Substitutions in a minibinder against a Sulfolobaceae hemerythrin-like protein

The target was a hemerythrin-like domain-containing protein from Sulfolobaceae.

Target sequence: MNTVVQRLVNDHVEEDRLLDEIRELSNDNEKKEKFQVFSRNLKYHIFLEEEILFPKLDITDPIIIELMSQHAAMWNLMALIEESYDINLLNTLSSLLKVHNAIEEANVYPRLDELELKEINEEIPEGWVPKFMEKP

Starting binder, 70 residues: MSKPEELKKKLEELAKNNEPTSENVAERQLLLLEVFKEALKSNGKEYEEYQELFFEVKEEMHKVMRKYLQ

Modelled complex:
Amino acid sequence: MNTVVQRLVNDHVEEDRLLDEIRELSNDNEKKEKFQVFSRNLKYHIFLEEEILFPKLDITDPIIIELMSQHAAMWNLMALIEESYDINLLNTLSSLLKVHNAIEEANVYPRLDELELKEINEEIPEGWVPKFMEKP
Amino acid sequence: MSKPEELKKKLEELAKNNEPTSENVAERQLLLLEVFKEALKSNGKEYEEYQELFFEVKEEMHKVMRKYLQ
Repeated sequence: MNTVVQRLVNDHVEEDRLLDEIRELSNDNEKKEKFQVFSRNLKYHIFLEEEILFPKLDITDPIIIELMSQHAAMWNLMALIEESYDINLLNTLSSLLKVHNAIEEANVYPRLDELELKEINEEIPEGWVPKFMEKP
Repeated sequence: MSKPEELKKKLEELAKNNEPTSENVAERQLLLLEVFKEALKSNGKEYEEYQELFFEVKEEMHKVMRKYLQ
């Protein structure tokens, strides 16, 4: 597995671990602190996929299109969770993320692993959002 | 009744209540996830039906989320 794909898989492990910890916390300040770490990591992961990695594949592939639609749903869920840390929303994000990550690892990441990919150090631009974010 | 028809019926029932609650957001997002999982197991015409349904569920979910964020 190339180092870029290994990073993506490691991101998934860390995402699931952090979100499980957040779901077990009872203190809102502790939830906020850990959720800020989680959301920063997930937002950067989504940015790498949508701006750098998925464009190297066939972006008309329905599976990739649906995964990008799920990125927008995650982005919206993260914004809602920052308002209240509602357990129903946290559980929903956890369920979405687990299925999303499993599909990426089974269906998309093997295709990325066939590519010669260089280490990525790009910073997320200020104000960047996923491709399928709905505009008002 | 086929699986796509069954899931469409679930959407129609959910759409009767568009209040911006966490439960309504969760129900729609989980239905969207179920449609995605079924689409991956399908092919041909059934896959096309799931793609259309996925779009319909996504639009309904976004309506509730927009109200929630206001």

Nothing was measured experimentally; all structures and binding effects are computational predictions.

1. Leu30Ile/Phe36Leu was likely a setback relative to the starting binder. Both substitutions kept hydrophobic side chains in the binder's second helix. Neither sequence could be placed reliably on the target, so no contacts explained the difference, and the start remained the incumbent.

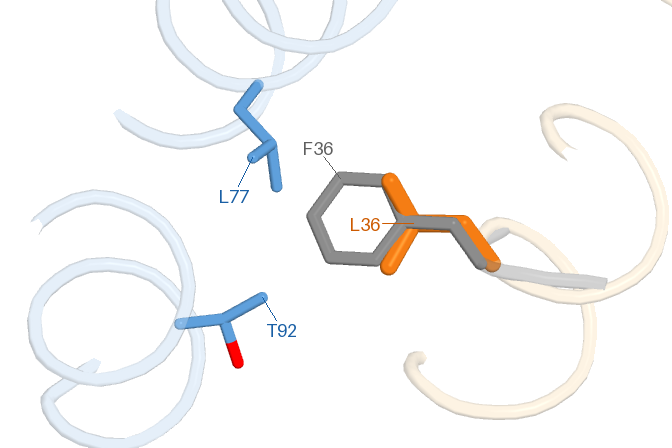
Phe36Leu near target Leu77 and Thr92, with the old binder laid onto the new pose; the old side chain is gray, the new one orange and target residues blue. Throughout, dashed lines are the polar contacts of just the one model drawn; the text follows the consensus of the predictions, so the two can differ.

2. Against the target, Glu23Asp/Tyr47Trp was predicted to perform worse than the incumbent. It shortened an acid in helix 2 and enlarged an aromatic in helix 3. The binding mode stayed uncertain, leaving the cause unknown.

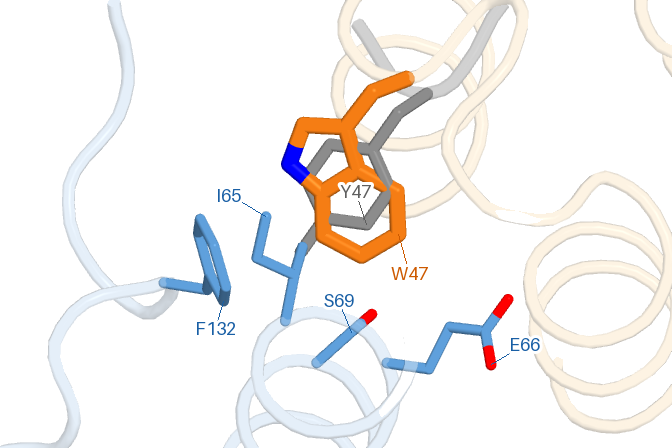
Tyr47Trp near target Ile65, Glu66, Ser69 and Phe132, with the old binder laid onto the new pose.

3. Leu33Asn/Phe55Tyr was predicted to bind more tightly, and became the incumbent. A well-defined complex emerged, with the binder's Asn33 in helix 2 lying against target Leu96, while Tyr55 in helix 3 made no consistent contact. A small amide may have suited position 33 better than leucine, but the two substitutions were not separated.

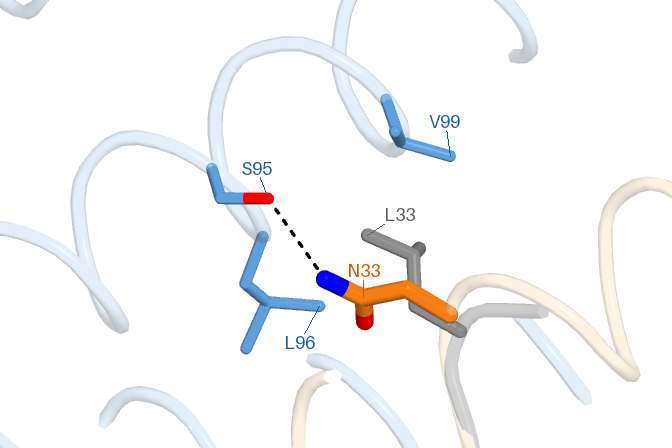
Leu33Asn beside target Ser95, Leu96 and Val99.

4. Modelling of Phe36Ile/Phe54Pro gave severely impaired binding. The binder's Phe36 had rested on target Glu66, Leu67, Gln70 and Ile103, and Phe54 on target Ser69. With both rings gone, no dependable complex remained. Isoleucine offers less packing surface, and proline could have disrupted helix 3.

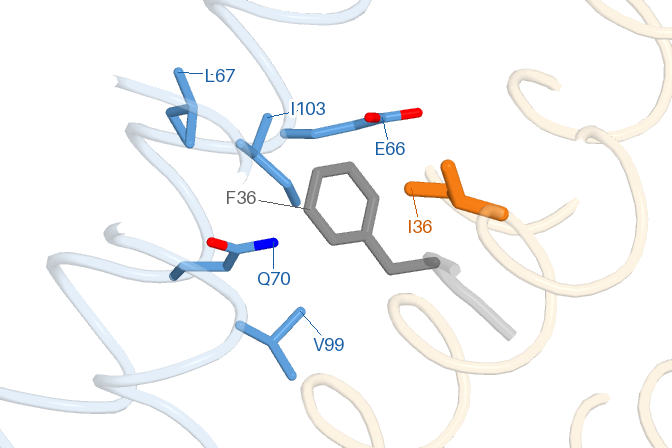
Phe36Ile among target Glu66, Leu67, Gln70, Val99 and Ile103.

5. Ser22Trp/Arg66Val appeared highly detrimental in the prediction, and the binding mode became uncertain. Ser22, early in binder helix 2, had hydrogen-bonded to target Asp86 and Asn88 and touched Leu89. Tryptophan probably could neither fit there nor reproduce those bonds. The binder's Arg66 had no regular partner, though its loss may also have mattered.

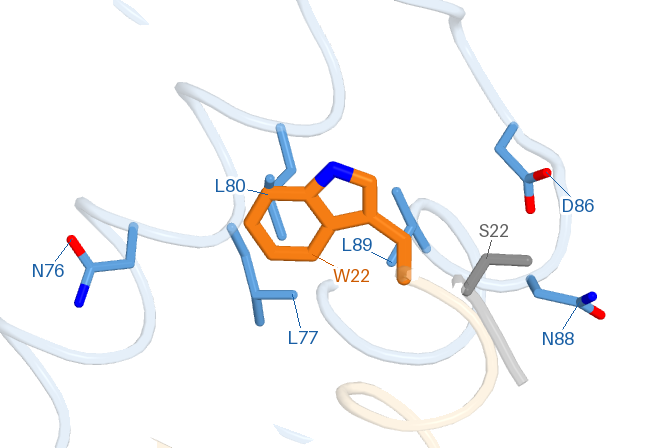
Ser22Trp laid onto the earlier pose, near target Asn76, Leu77, Leu80, Asp86, Asn88 and Leu89.

6. Gln51Met/Tyr68Leu was likely a large improvement, and both helix 3 substitutions were carried forward. Leu68 packed against target Leu80, as the tyrosine had, perhaps with a better fit. Met51 lost the glutamine's faint contact with target Pro62 and Glu66. The clearer changes lay elsewhere: binder Lys58 formed a salt bridge with target Glu66, Val25 reached Thr92, and Asn33 moved from Leu96 to Val99, while Phe36 left Leu67 and Gln70. This suggested that the whole binder had reseated.

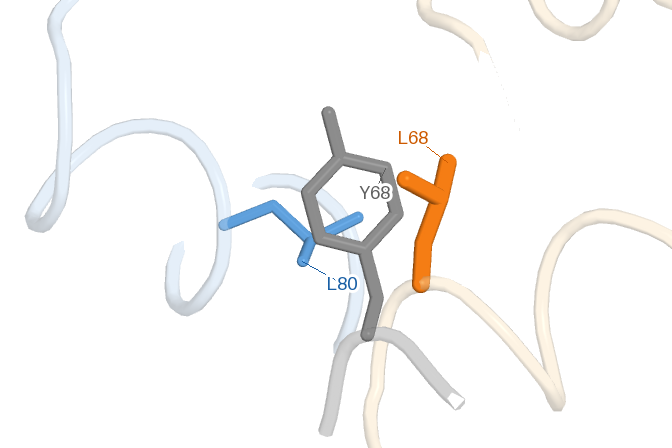
Tyr68Leu beside target Leu80.

7. Phe36His/Tyr47Asp was predicted to perform far worse than the incumbent and had no reliable placement. The binder's Phe36 had covered target Glu66 and Ile103, whereas Tyr47 only grazed Pro62. Histidine is smaller and more polar, probably a poor match for that packing, and the new aspartate may have been unwelcome near the target's acids.

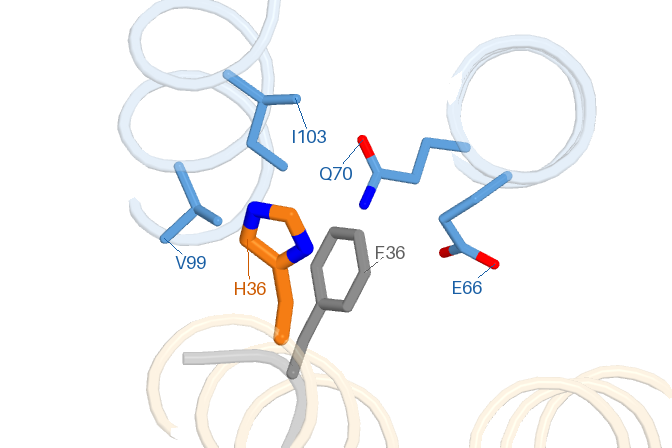
Phe36His among target Glu66, Gln70, Val99 and Ile103.

8. Phe54Asn/Met65Ile was expected to bind more loosely, although the modelled complex held. Binder position 54 traded packing on target Glu66 for a hydrogen bond to it. Ile65 touched target Asn76 instead of the Leu80 that methionine had reached, and binder Val25 lost Thr92. The new bond apparently did not repay the lost packing.

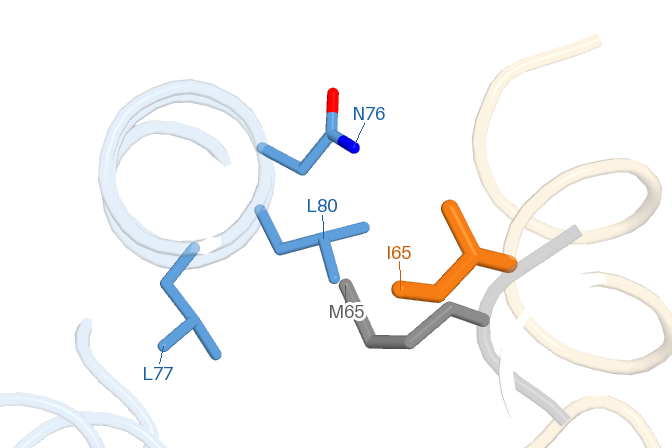
Met65Ile near target Asn76, Leu77 and Leu80.

9. Calculations on Val25Ile/Asn33Phe gave greatly impaired binding, with no settled position on the target. The binder's Val25 had sat against target Leu89 and Thr92, and Asn33 against Val99. Both substitutions added bulk to the contact face of helix 2, which may have had no room for it.

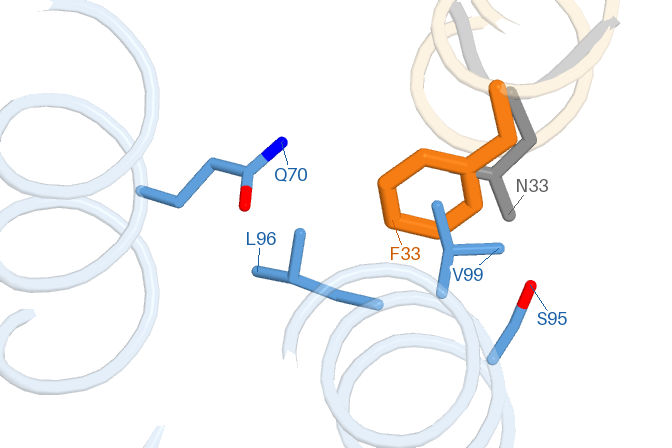
Asn33Phe laid onto the earlier pose, near target Gln70, Ser95, Leu96 and Val99.

10. Phe36Arg/Lys58Thr appeared very damaging to modelled binding, and the complex lost definition. Threonine is uncharged and short, so it presumably could not replace binder Lys58's salt bridge to target Glu66 and hydrogen bond to Ser69. Arginine also put a charge where Phe36 had packed on target Glu66 and Ile103. Either could have sufficed.

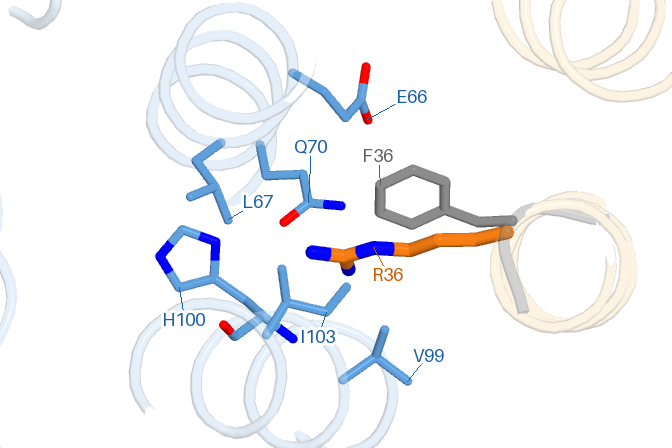
Phe36Arg laid onto the earlier pose, among target Glu66, Leu67, Gln70, Val99, His100 and Ile103.

11. Ala26Val/Tyr47Phe was likely a major setback, leaving the binder's placement unresolved. Its Ala26 had only brushed target Asn88 and Thr92, and Tyr47 target Pro62. Such light contacts explained little, although a branched valine might have crowded the space between the helices.

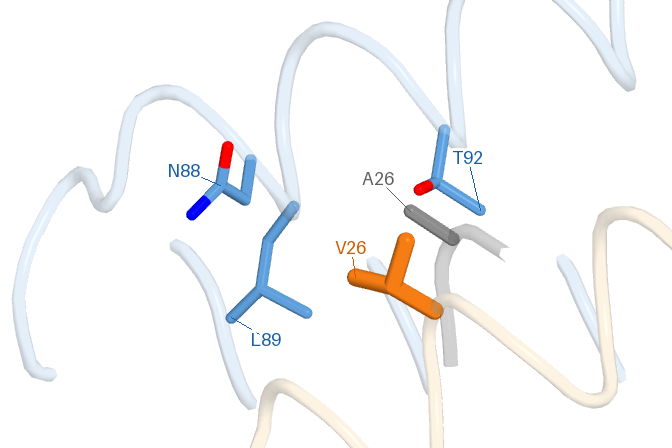
Ala26Val near target Asn88, Leu89 and Thr92.

12. Against the target, Glu23Gln/Gln29Met was expected to fare much worse than the incumbent, and no clear binding mode survived. In binder helix 2, Glu23 had hydrogen-bonded to target Asn88, and Gln29 had lain across Thr92 and Leu96. Losing the charge or the amide may have mattered, though the contacts did not say which.

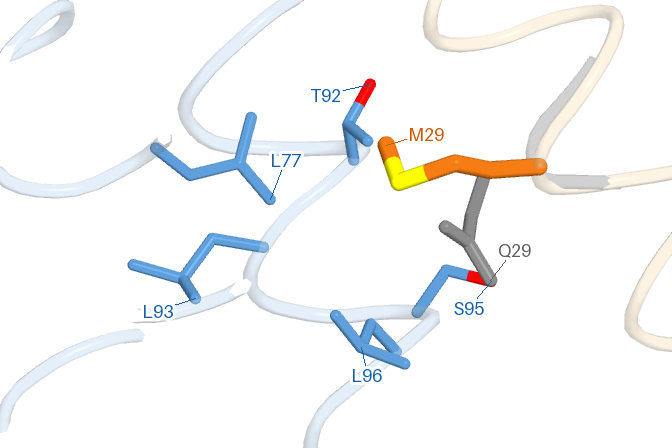
Gln29Met laid onto the earlier pose, near target Leu77, Thr92, Leu93, Ser95 and Leu96.

13. Asn33Leu/Met51Gln was predicted to bind far more loosely. Restoring these two starting residues brought back the uncertain placement. The binder's Asn33 had contacted target Val99, while Met51 had no steady partner. Since Gln51 had been compatible with a defined complex in mutant 3, leucine at 33 was the stronger suspect.

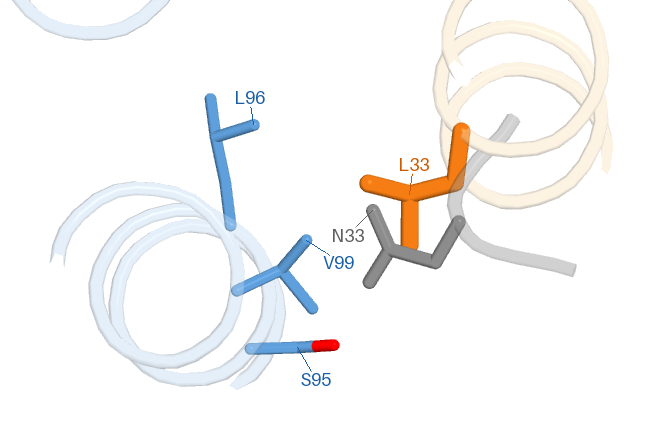
Asn33Leu beside target Ser95, Leu96 and Val99.

14. Modelling of Ala26Val/Asn33Met gave sharply impaired binding and no trustworthy complex. Like phenylalanine and leucine, methionine may have been too large or too nonpolar to replace binder Asn33 beside target Val99. However, Ala26Val, near target Asn88 and Thr92, had already featured in a losing mutant and could have been responsible.

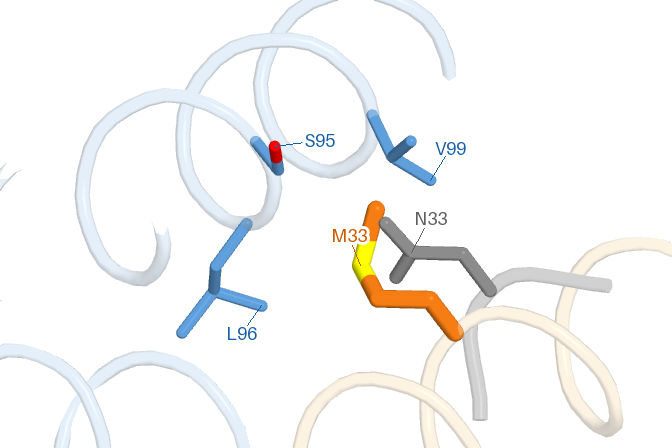
Asn33Met beside target Ser95, Leu96 and Val99.

15. Glu23Leu/Leu69Thr appeared strongly detrimental to predicted binding, with the binder's position again undetermined. Leucine at 23 could not keep the side-chain hydrogen bond to target Asn88. At the end of helix 3, the smaller, polar threonine probably gave up some of binder Leu69's packing on target Asn76 and Leu80.

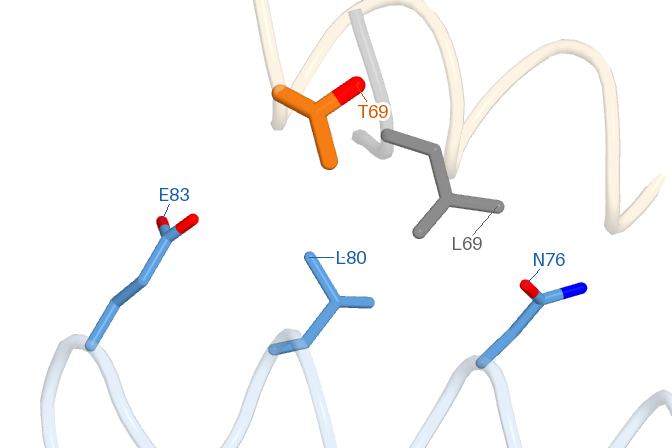
Leu69Thr near target Asn76, Leu80 and Glu83.

16. Leu32Tyr/Met51Trp was likely a large improvement, and replaced the incumbent. Neither old side chain had engaged the target consistently. Tyr32, in binder helix 2, now hydrogen-bonded to target Gln70, plausibly thanks to its reach and hydroxyl, while Trp51 just touched Glu66. Binder Arg66 gained a salt bridge to target Glu134, and Phe36 shifted from Ile103 to Val99. The tyrosine offered the more visible explanation, but was never tested alone.

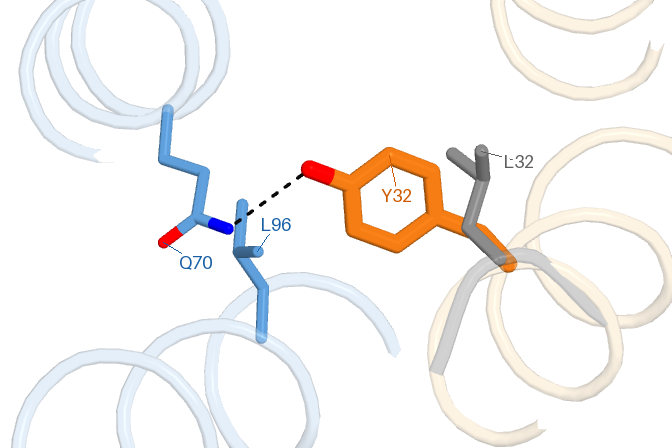
Leu32Tyr near target Gln70 and Leu96.

17. Glu23Gln/Leu68Met was predicted to perform far worse than the incumbent, despite keeping a defined complex. Binder position 23 still skimmed target Asn88, and position 68 still packed on Leu80. Tyr32 gained packing on target Gln70, while Val25 lost Thr92. These modest changes did not account for so large a drop.

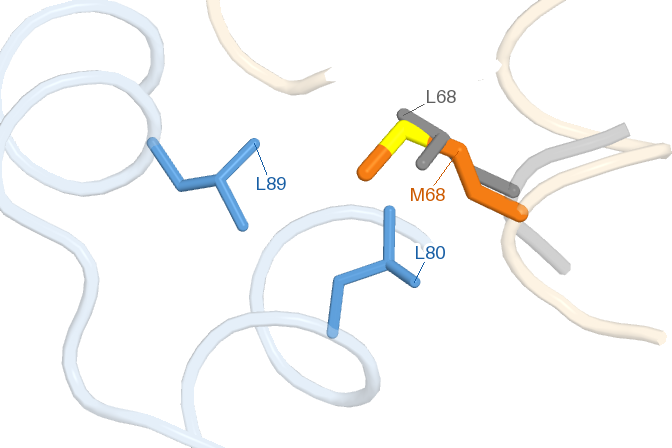
Leu68Met near target Leu80 and Leu89.

The best design was mutant 16, carrying Leu32Tyr/Leu33Asn/Gln51Trp/Phe55Tyr/Tyr68Leu relative to the start. It was predicted to bind far better than the starting binder, through a confidently modelled interface.

Final binder: MSKPEELKKKLEELAKNNEPTSENVAERQLLYNEVFKEALKSNGKEYEEYWELFYEVKEEMHKVMRKLLQ

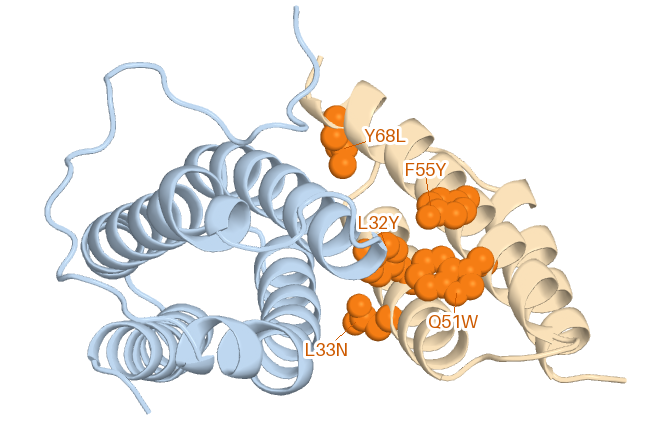
The final complex, with the target pale blue, the binder pale orange and side chains differing from the start as orange spheres.

The predictions favored two binder helices laid across a largely helical target surface, though paired substitutions make each single-position preference an inference. On helix 2, they favored a small hydroxyl at 22 for target Asp86 and Asn88, compact Val25 against Thr92, and Gln29 across Thr92 and Leu96. Further along, Tyr32 reached target Gln70, and the small amide of Asn33 hydrogen-bonded to Ser95 while touching Val99. Phe36 covered target Glu66 and Val99, supported by Lys37 on Val99 and Leu40 on Ile63 and Ile103.

On helix 3, the models favored surrounding target Glu66 with a ring to pack on it (Phe54), a hydroxyl (Tyr55) and a positive charge (Lys58, which also bonded to target Ser69). Binder Arg66 paired with target Glu134, and the aliphatic Met65, Leu68 and Leu69 gathered around target Leu80.

The predictions argued against added bulk at binder positions 22, 25 and 26, hydrophobic residues at 33, and any tested replacement of Glu23 or Phe36. They also disfavored proline in helix 3, loss of the charge at 58, and shorter, beta-branched residues at 65 or 69.